# Side-chain replacements in an antibody Fv against a RelE/ParE family toxin

The target is a type II toxin-antitoxin system RelE/ParE family toxin from Flavobacteriaceae: MSNDRYSIFWTSIAKQSYVNELDFIKYKWNLKEVEKFMHMVEHQLSLLSNNVLQGRLSVKTGIYKLMISKQTSLFYVYRKDKKQIDLLLFWNNSKNPKALKNLLSKFKS

The starting binder is an antibody Fv: VH: QVQLVQSGAEVKKPGASVKVSCKAFGYTFTDPQIHWVRQAPGQGLEWVGWINPKSGNTNYAQKFQGRVTMTRDTSISTAYMELSRLRSDDTAVYYCARSLPLLHGMNIWGQGTMVTVSS VL: DIQMTQSPSSVSASVGDRVTIACRASESINFMLNWYQQRPGKAPQLLIYAFRILDSGVPSRFSGSGSGTDFTLTINSLQPEDFATYYCQQSNGGTVTFGGGTKLEIK

Modelled complex:
């Protein structure tokens, strides 16, 4: 099974929320922890891309959730016709769940 | 101590090829990407491409497609950039640089390798 | 390809001044912007990544800001060691493009 994998597409919101998580980690801890988080994300995206790892599906929305760490969850969807995974949002788990619902509703259109 | 050490200066004739090496010290060479960036005398920075040392996957700037080959040897923690069919406007300092994951922010740079192409 | 336009191409300033350098992308780069400092005869050094995060050892007088296509680097209270050339760089979409550079000269 070589090269039969999904490409990764970063939405605007995913990029912005990823940067916000980096800022949070730098503020709460330090730059060493920021680098560790960046490596963790890269590793898990590689596992997603190669179909080794899959998050939990919300059947209602079609959106998958992957716990990156205790503090951060990644929301994403498959674009099977393009063989692509769209990253939607890096979410700080300590934030208001109602704000999460609002953000995710923007991807259902 | 994280460090990238490049091979020495090269003088080449037009039409020749050059291969520059970049040896990594003080970190696991399989991550993250190694970029190659050049700078002609008195000019700005120009991205040539990157290689992922773990996978060997490459991505080249369109300008260099067909003339550049990036490789690595993980057993000696070394990346290589070979540029063929050299011309005088390839005269530049060639840098290798390690990037941060996902953002391609180049946080560790080699010392640079001067490549001079003259008749 | 995403084009990066830096302005100004050069600026003269005095120690203690506040300097702002602009970088504009030809399309949204979604905060995937980095800043570098290059002193004469030296390799570039990463200054800021993800448009606003200061790299290790970078003094707090440096800051980055911006949105979508328009980004700025600000140096508050300029020091003698800050006289160098500054580059922005985008990495959105898997390719890398540098701005043309801004040379900061002592006045």
């Amino acid at each position: 099974m070589s090269n039969d994998r999904y490409s990764i597409f970063w939405t605007s919101i995913a990029k912005q929320s990823y940067v916000n998580e980096l800022d949070f980690i730098k503020y709460k801890w330090n730059l060493k922890e920021v680098e560790k988080f960046m490596h963790m994300v890269e590793h898990q995206l590689s596992l997603l891309s190669n179909n080794v790892l899959q998050g939990r599906l919300s059947v209602k929305t079609g959106i998958y959730k992957l716990m990156i760490s205790k503090q951060t969850s990644l929301f994403y969807v498959y674009r099977k016709d393009k063989k692509q995974i769209d990253l939607l949002l890096f979410w700080n788990n300590s934030k208001n769940p109602k704000a999460l619902k609002n953000l995710l509703s923007k991807f259902k259109s | 101590q994280v460090q990238l050490v490049q091979s020495g200066a090269e003088v080449k004739k037009p039409g020749a090829s050059v291969k520059v090496s970049c040896k990594a010290f003080g970190y696991t060479f399989t991550d993250p990407q190694i970029h190659w960036v050049r700078q002609a005398p008195g000019q700005g920075l120009e991205w040539v491409g990157w290689i992922n040392p773990k996978s060997g996957n490459t991505n080249y700037a369109q300008k260099f497609q067909g003339r550049v080959t990036m490789t690595r040897d993980t057993s000696i923690s070394t990346a290589y950039m070979e540029l063929s069919r050299l011309r005088s406007d390839d005269t530049a300092v060639y840098y290798c640089a390690r990037s941060l994951p996902l953002l391609h922010g180049m946080n560790i740079w080699g010392q640079g390798t001067m490549v001079t192409v003259s008749s | 390809d995403i084009q990066m336009t830096q302005s100004p191409s050069s600026v003269s300033a005095s120690v203690g001044d506040r300097v702002t350098i602009a970088c504009r992308a030809s399309e949204s780069i979604n905060f995937m912007l980095n800043w570098y400092q290059q002193r004469p005869g030296k390799a570039p050094q990463l200054l800021i990544y993800a448009f606003r995060i200061l790299d290790s050892g970078v003094p707090s007088r440096f800051s980055g800001s911006g949105s979508g296509t328009d980004f700025t680097l600000t140096i508050n209270s300029l020091q003698p060691e800050d006289f160098a050339t500054y580059y922005c760089q985008q990495s959105n979409g898997g390719t890398v493009t540098f701005g043309g550079g801004t040379k900061l000269e002592i006045k």

The site is largely helical. Target residues Y18, V19, L22, V34 and M38 offer nonpolar surface, accompanied by polar and charged residues such as K15, N20, D23, E35, H39 and E42. A strand contributes I8 to W10.

Binder residues are marked heavy-chain or light-chain, and unmarked residues belong to the target. Numbering runs sequentially along each chain. All structures and outcomes here are computed predictions, with no laboratory measurement behind them. Each candidate is compared with the baseline, the best design so far.

## Heavy-chain P32Y

Heavy-chain P32Y, in CDR-H1, is predicted to strengthen binding and becomes the baseline. Proline makes no consistent target contact, whereas tyrosine lies against H39 and hydrogen bonds to both E35 and H39. Its reach and hydroxyl group probably account for the gain, although light-chain F31 also shifts from Q16 to K15, Y18 and V19.

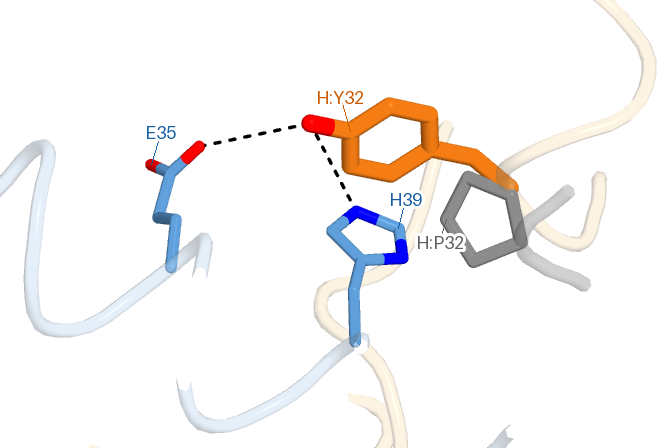
Heavy-chain P32Y, with the old side chain in gray, the new one in orange, and target residues E35 and H39 in blue. These views use one predicted model apiece and draw its polar contacts as dashes; the text goes by what most predictions agree on, which may be fewer bonds.

## Heavy-chain P101S

With heavy-chain P101S, predicted binding is much weaker. This CDR-H3 proline rests against M38, H39 and E42. The serine candidate cannot be placed reliably on the target, perhaps because it gives up both a nonpolar ring and a restraint on the loop's shape.

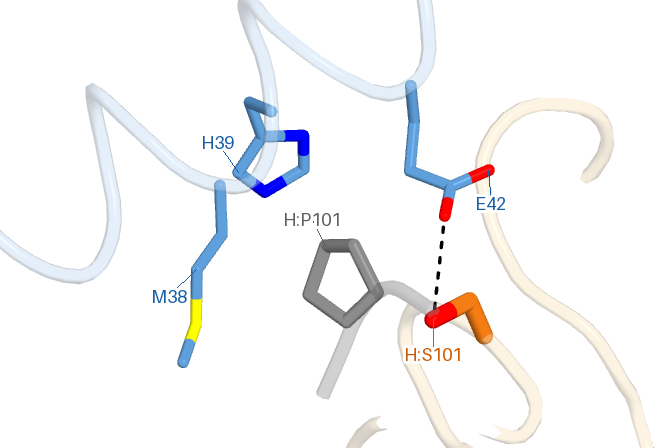
Heavy-chain P101S beside target residues M38, H39 and E42.

## Light-chain R52L

Predicted affinity decreases sharply with light-chain R52L, in CDR-L2. Arginine forms a salt bridge with D23 and a hydrogen bond to N20. Leucine's side chain can make neither, a likely reason that no dependable complex emerges.

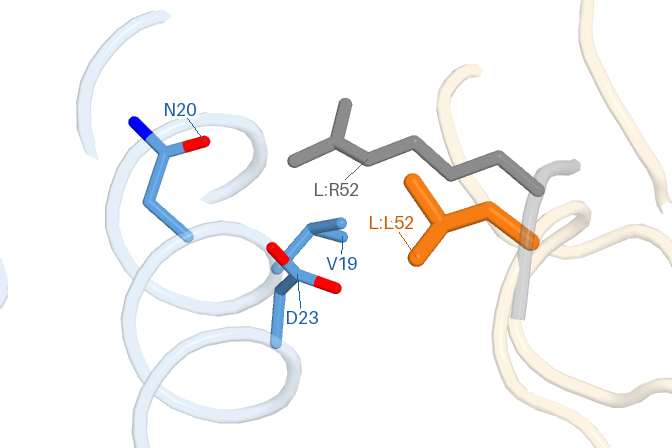
Light-chain R52L with target residues V19, N20 and D23.

## Light-chain I53H

Light-chain I53H greatly underperforms in silico. The CDR-L2 isoleucine sits against L22 and D23, and with histidine the binding arrangement becomes uncertain. A flat, polar ring may be a poor substitute for a branched hydrocarbon on this helix.

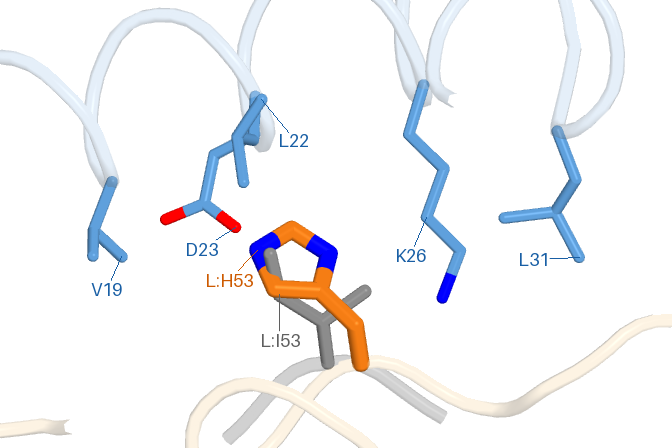
Light-chain I53H among target residues V19, L22, D23, K26 and L31.

## Light-chain M32F

Predicted affinity increases with light-chain M32F, and the replacement is carried forward. Methionine at this CDR-L1 position has no persistent partner, but phenylalanine meets W10, K15 and Y18. A rigid ring plausibly suits these two aromatics and the hydrocarbon stem of the lysine. Elsewhere, heavy-chain L103 gains contact with Y18, light-chain L54 forms a backbone hydrogen bond to K26, and light-chain F31 returns to Q16.

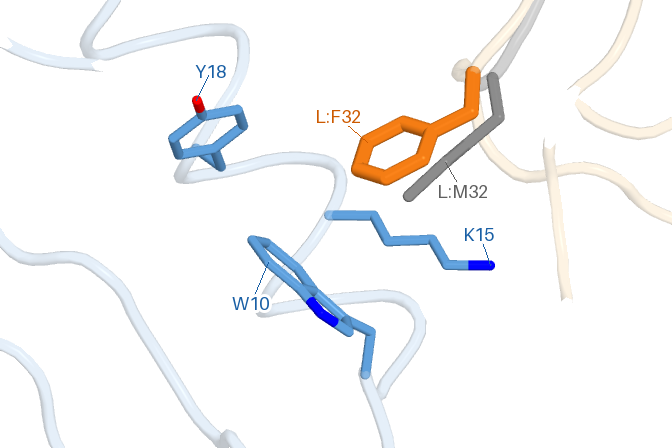
Light-chain M32F beside target residues W10, K15 and Y18.

## Light-chain I53Q

Light-chain I53Q is predicted to weaken binding greatly. Where isoleucine contacts L22 and D23, glutamine yields no trustworthy arrangement. A flexible amide thus fares much as histidine does, suggesting that the position needs nonpolar character or isoleucine's particular shape.

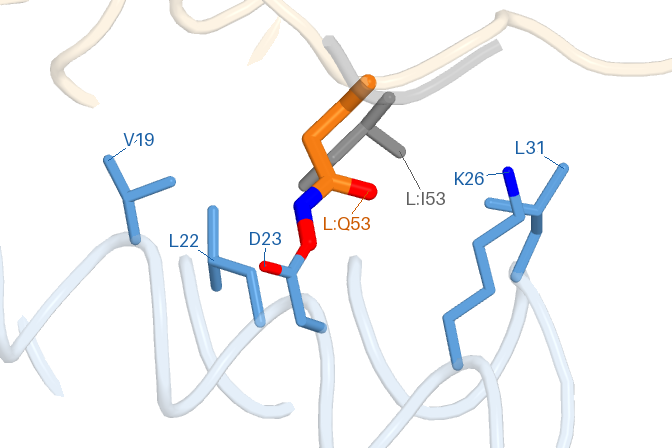
Light-chain I53Q among target residues V19, L22, D23, K26 and L31.

## Light-chain A50Y

Predicted binding is far weaker with light-chain A50Y. The small CDR-L2 alanine lies against V19, and there may be no room for a tyrosine ring. Crowding remains an inference, since the candidate's placement is too uncertain to inspect.

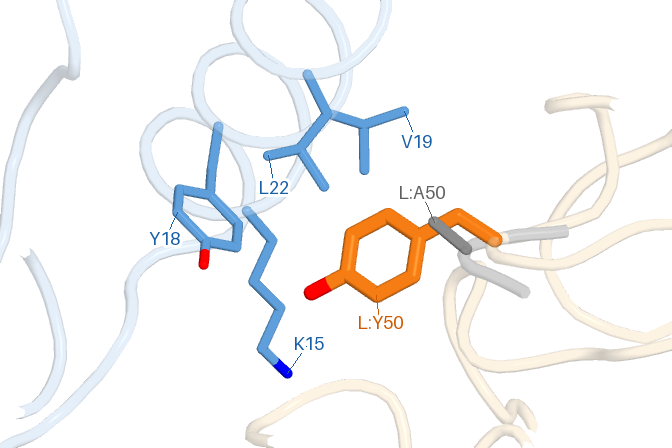
Light-chain A50Y with target residues K15, Y18, V19 and L22.

## Light-chain R52Q

The light-chain R52Q candidate underperforms in silico. Glutamine still touches D23, but a hydrogen bond takes the place of arginine's salt bridge, and the light-chain L54 bond to K26 disappears. The setback is smaller than with leucine, consistent with a neutral polar group partly substituting for the charge.

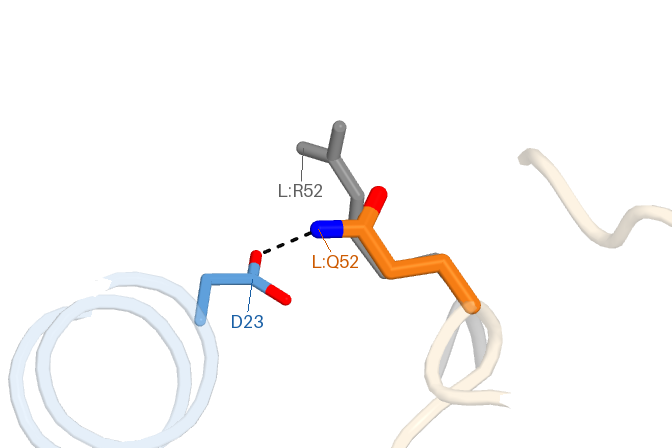
Light-chain R52Q beside target residue D23.

## Heavy-chain P101G

Heavy-chain P101G causes a large decrease in predicted affinity. Glycine has no side chain to take over proline's contacts with M38, H39 and E42, and no reliable complex is modelled. As with serine, lost surface and a looser loop could both contribute.

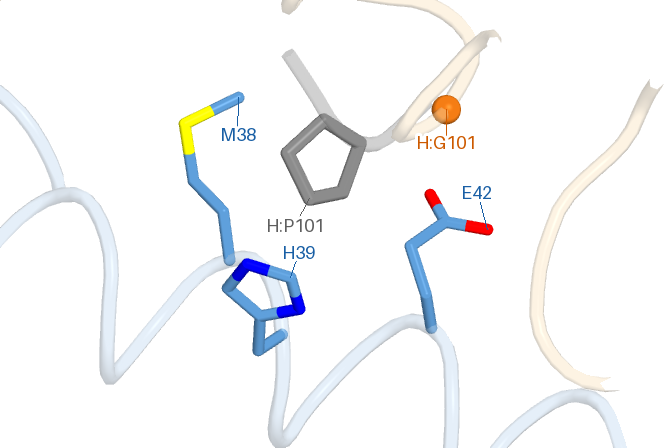
Heavy-chain P101G with target residues M38, H39 and E42.

## Light-chain F32E

With light-chain F32E, predicted binding is much weaker. Phenylalanine engages W10, K15 and Y18, while glutamate only grazes K15, and light-chain N30 loses its hold on S12. A nearby lysine does not guarantee a salt bridge, and this patch appears to reward aromatic surface over complementary charge.

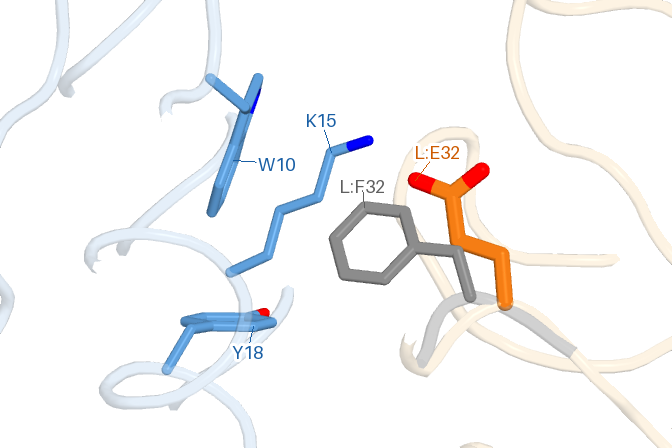
Light-chain F32E beside target residues W10, K15 and Y18.

## Light-chain I29S

Light-chain I29S, in CDR-L1, outperforms the baseline in silico and is kept. Isoleucine only brushes K15, whereas serine makes a backbone hydrogen bond to it. Removing a bulky side chain may let the loop settle differently, and light-chain N30 does leave S12.

The changes extend to CDR-H3. Heavy-chain L102 gains a backbone hydrogen bond to E42, and heavy-chain H104 takes over from heavy-chain L103 against Y18, adding a hydrogen bond. The benefit may therefore be spread across the interface.

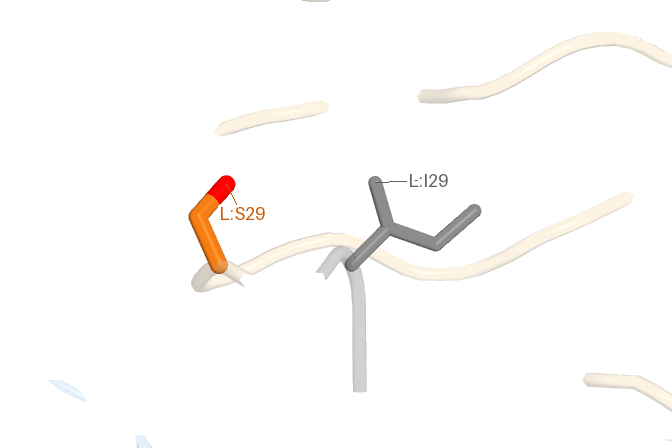
Light-chain I29S, with the old binder laid onto the new pose and no target residue close enough to draw.

## Light-chain R52K

Light-chain R52K is predicted to weaken binding. Lysine preserves the V19 contact and the D23 salt bridge but lacks the hydrogen bond to N20, and heavy-chain H104 loses Y18 and M38. Charge alone seems insufficient: arginine's broad guanidinium group may be better at serving neighboring polar partners together.

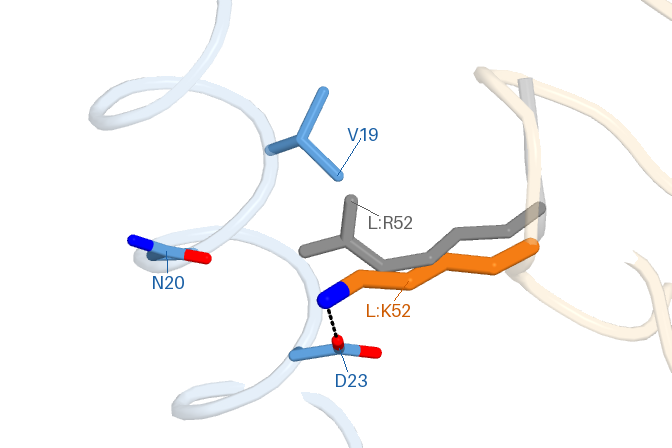
Light-chain R52K with target residues V19, N20 and D23.

## Heavy-chain P101D

Heavy-chain P101D underperforms by a wide margin in silico. Proline's fit against M38, H39 and E42 gives way to an unresolved binding mode. Repulsion from nearby glutamates is possible, but the similar results with serine and glycine point to loss of proline as the shared cause.

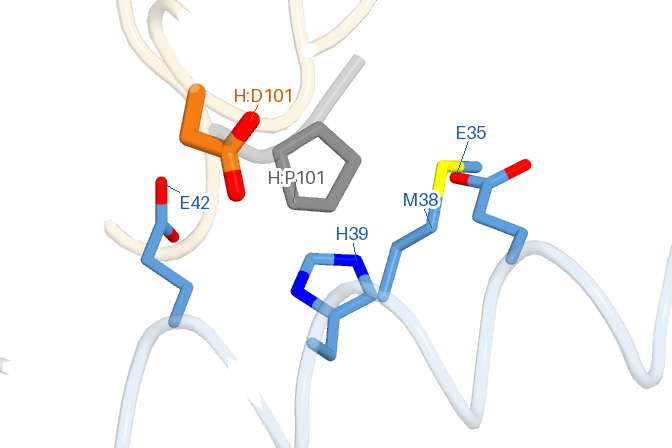
Heavy-chain P101D laid onto the earlier design's pose, with target residues E35, M38, H39 and E42.

## Light-chain S29G

Predicted binding is essentially unchanged by light-chain S29G, so the baseline retains serine. Glycine makes the same backbone hydrogen bond to K15. This suggests that serine's advantage over isoleucine comes from its small size, with little owed to its hydroxyl.

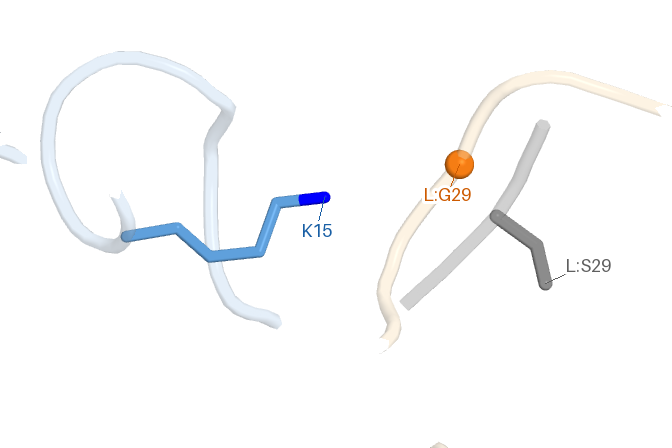
Light-chain S29G beside target residue K15.

## Heavy-chain L100R

Predicted affinity decreases with heavy-chain L100R, in CDR-H3. Leucine touches E35 and M38. Arginine keeps the E35 contact and adds a salt bridge there, but it gives up M38, while light-chain I53 loses D23. The new charge pair apparently does not repay the lost packing.

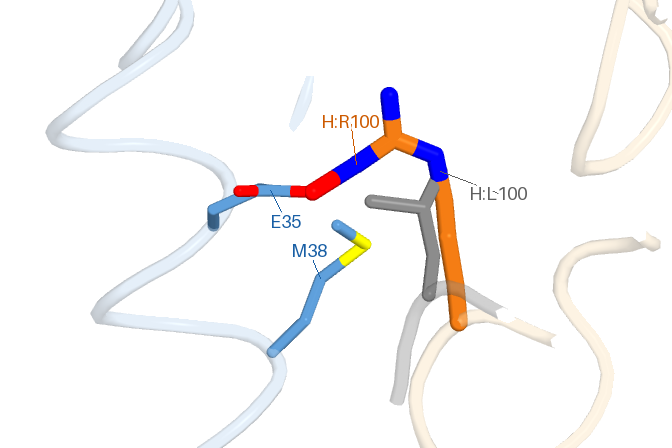
Heavy-chain L100R with target residues E35 and M38.

## Light-chain N30F

Light-chain N30F roughly matches the baseline in silico and is not adopted. The CDR-L1 asparagine hydrogen bonds to the backbone of I8 and W10 and lies against F9 and W10. Phenylalanine instead makes a backbone hydrogen bond to K15. Light-chain F31 gains W10, while light-chain S29 and F32 lose their K15 interactions, so the loop seems to exchange one set of contacts for a comparable one.

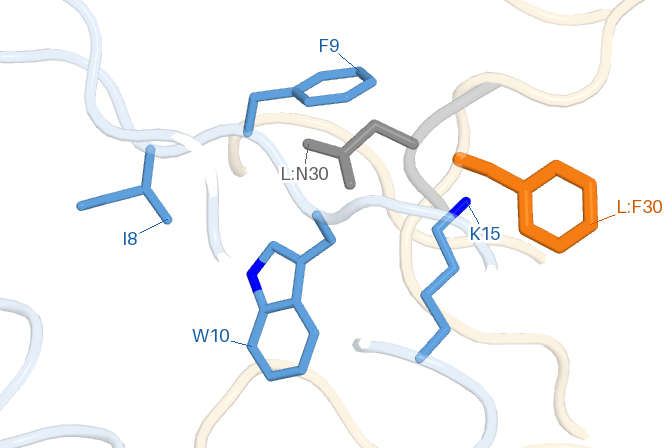
Light-chain N30F among target residues I8, F9, W10 and K15.

## Heavy-chain R98N

With heavy-chain R98N, predicted binding is far weaker. This CDR-H3 arginine has only marginal contact with E35 in the baseline, and asparagine has no consistent partner, a difference too small to explain the result. Heavy-chain L102 also loses its bond to E42, and heavy-chain H104 loses Y18, so arginine may act indirectly by supporting the loop.

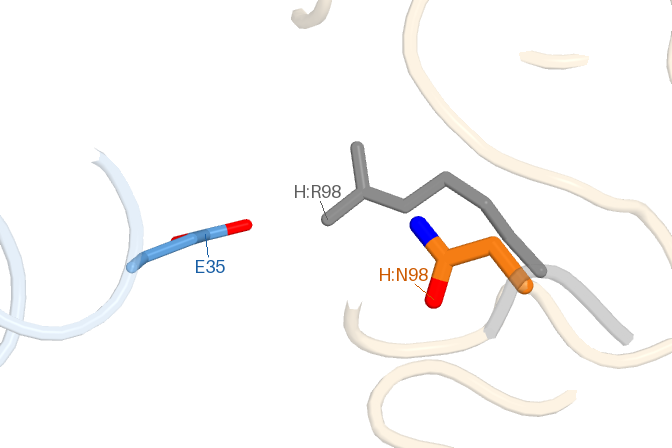
Heavy-chain R98N beside target residue E35.

## Heavy-chain P32Y + light-chain M32F + light-chain I29S

The best design overall combines these three replacements. Its interface is modelled with confidence, and its predicted binding is far stronger than that of the starting Fv.

Its sequence is: VH: QVQLVQSGAEVKKPGASVKVSCKAFGYTFTDYQIHWVRQAPGQGLEWVGWINPKSGNTNYAQKFQGRVTMTRDTSISTAYMELSRLRSDDTAVYYCARSLPLLHGMNIWGQGTMVTVSS VL: DIQMTQSPSSVSASVGDRVTIACRASESSNFFLNWYQQRPGKAPQLLIYAFRILDSGVPSRFSGSGSGTDFTLTINSLQPEDFATYYCQQSNGGTVTFGGGTKLEIK

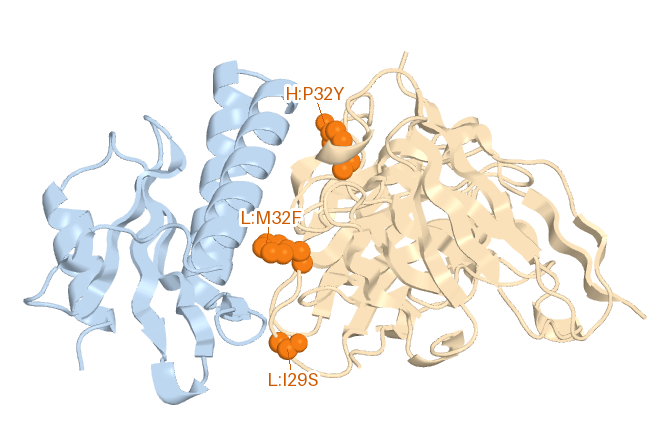
The whole final complex, with the target in pale blue, the binder in pale orange, and side chains that differ from the start as orange spheres.

## What this target wants from a binder

The predictions favor aromatic side chains at two positions: heavy-chain Y32, which hydrogen bonds to E35 and H39, and light-chain F32, which covers W10, K15 and Y18. Around M38, they favor nonpolar heavy-chain L100 and the ring of heavy-chain P101, with heavy-chain R98 retained as a possible loop support. Heavy-chain L102 and H104 also contact the target, though neither is varied here.

Along the helix from V19 to D23, the preferred residues are a small light-chain A50, a charged and hydrogen-bonding light-chain R52, and a hydrophobic light-chain I53. Light-chain position 29 does best with a small residue, while light-chain position 30 accepts asparagine or phenylalanine.

The predictions argue against removing the proline at heavy-chain position 101, adding a large ring at light-chain position 50, or placing polar groups like those tried at light-chain positions 32 and 53. They also caution against choosing by charge alone, since keeping or adding a salt bridge can still lower predicted affinity when neighboring contacts are lost.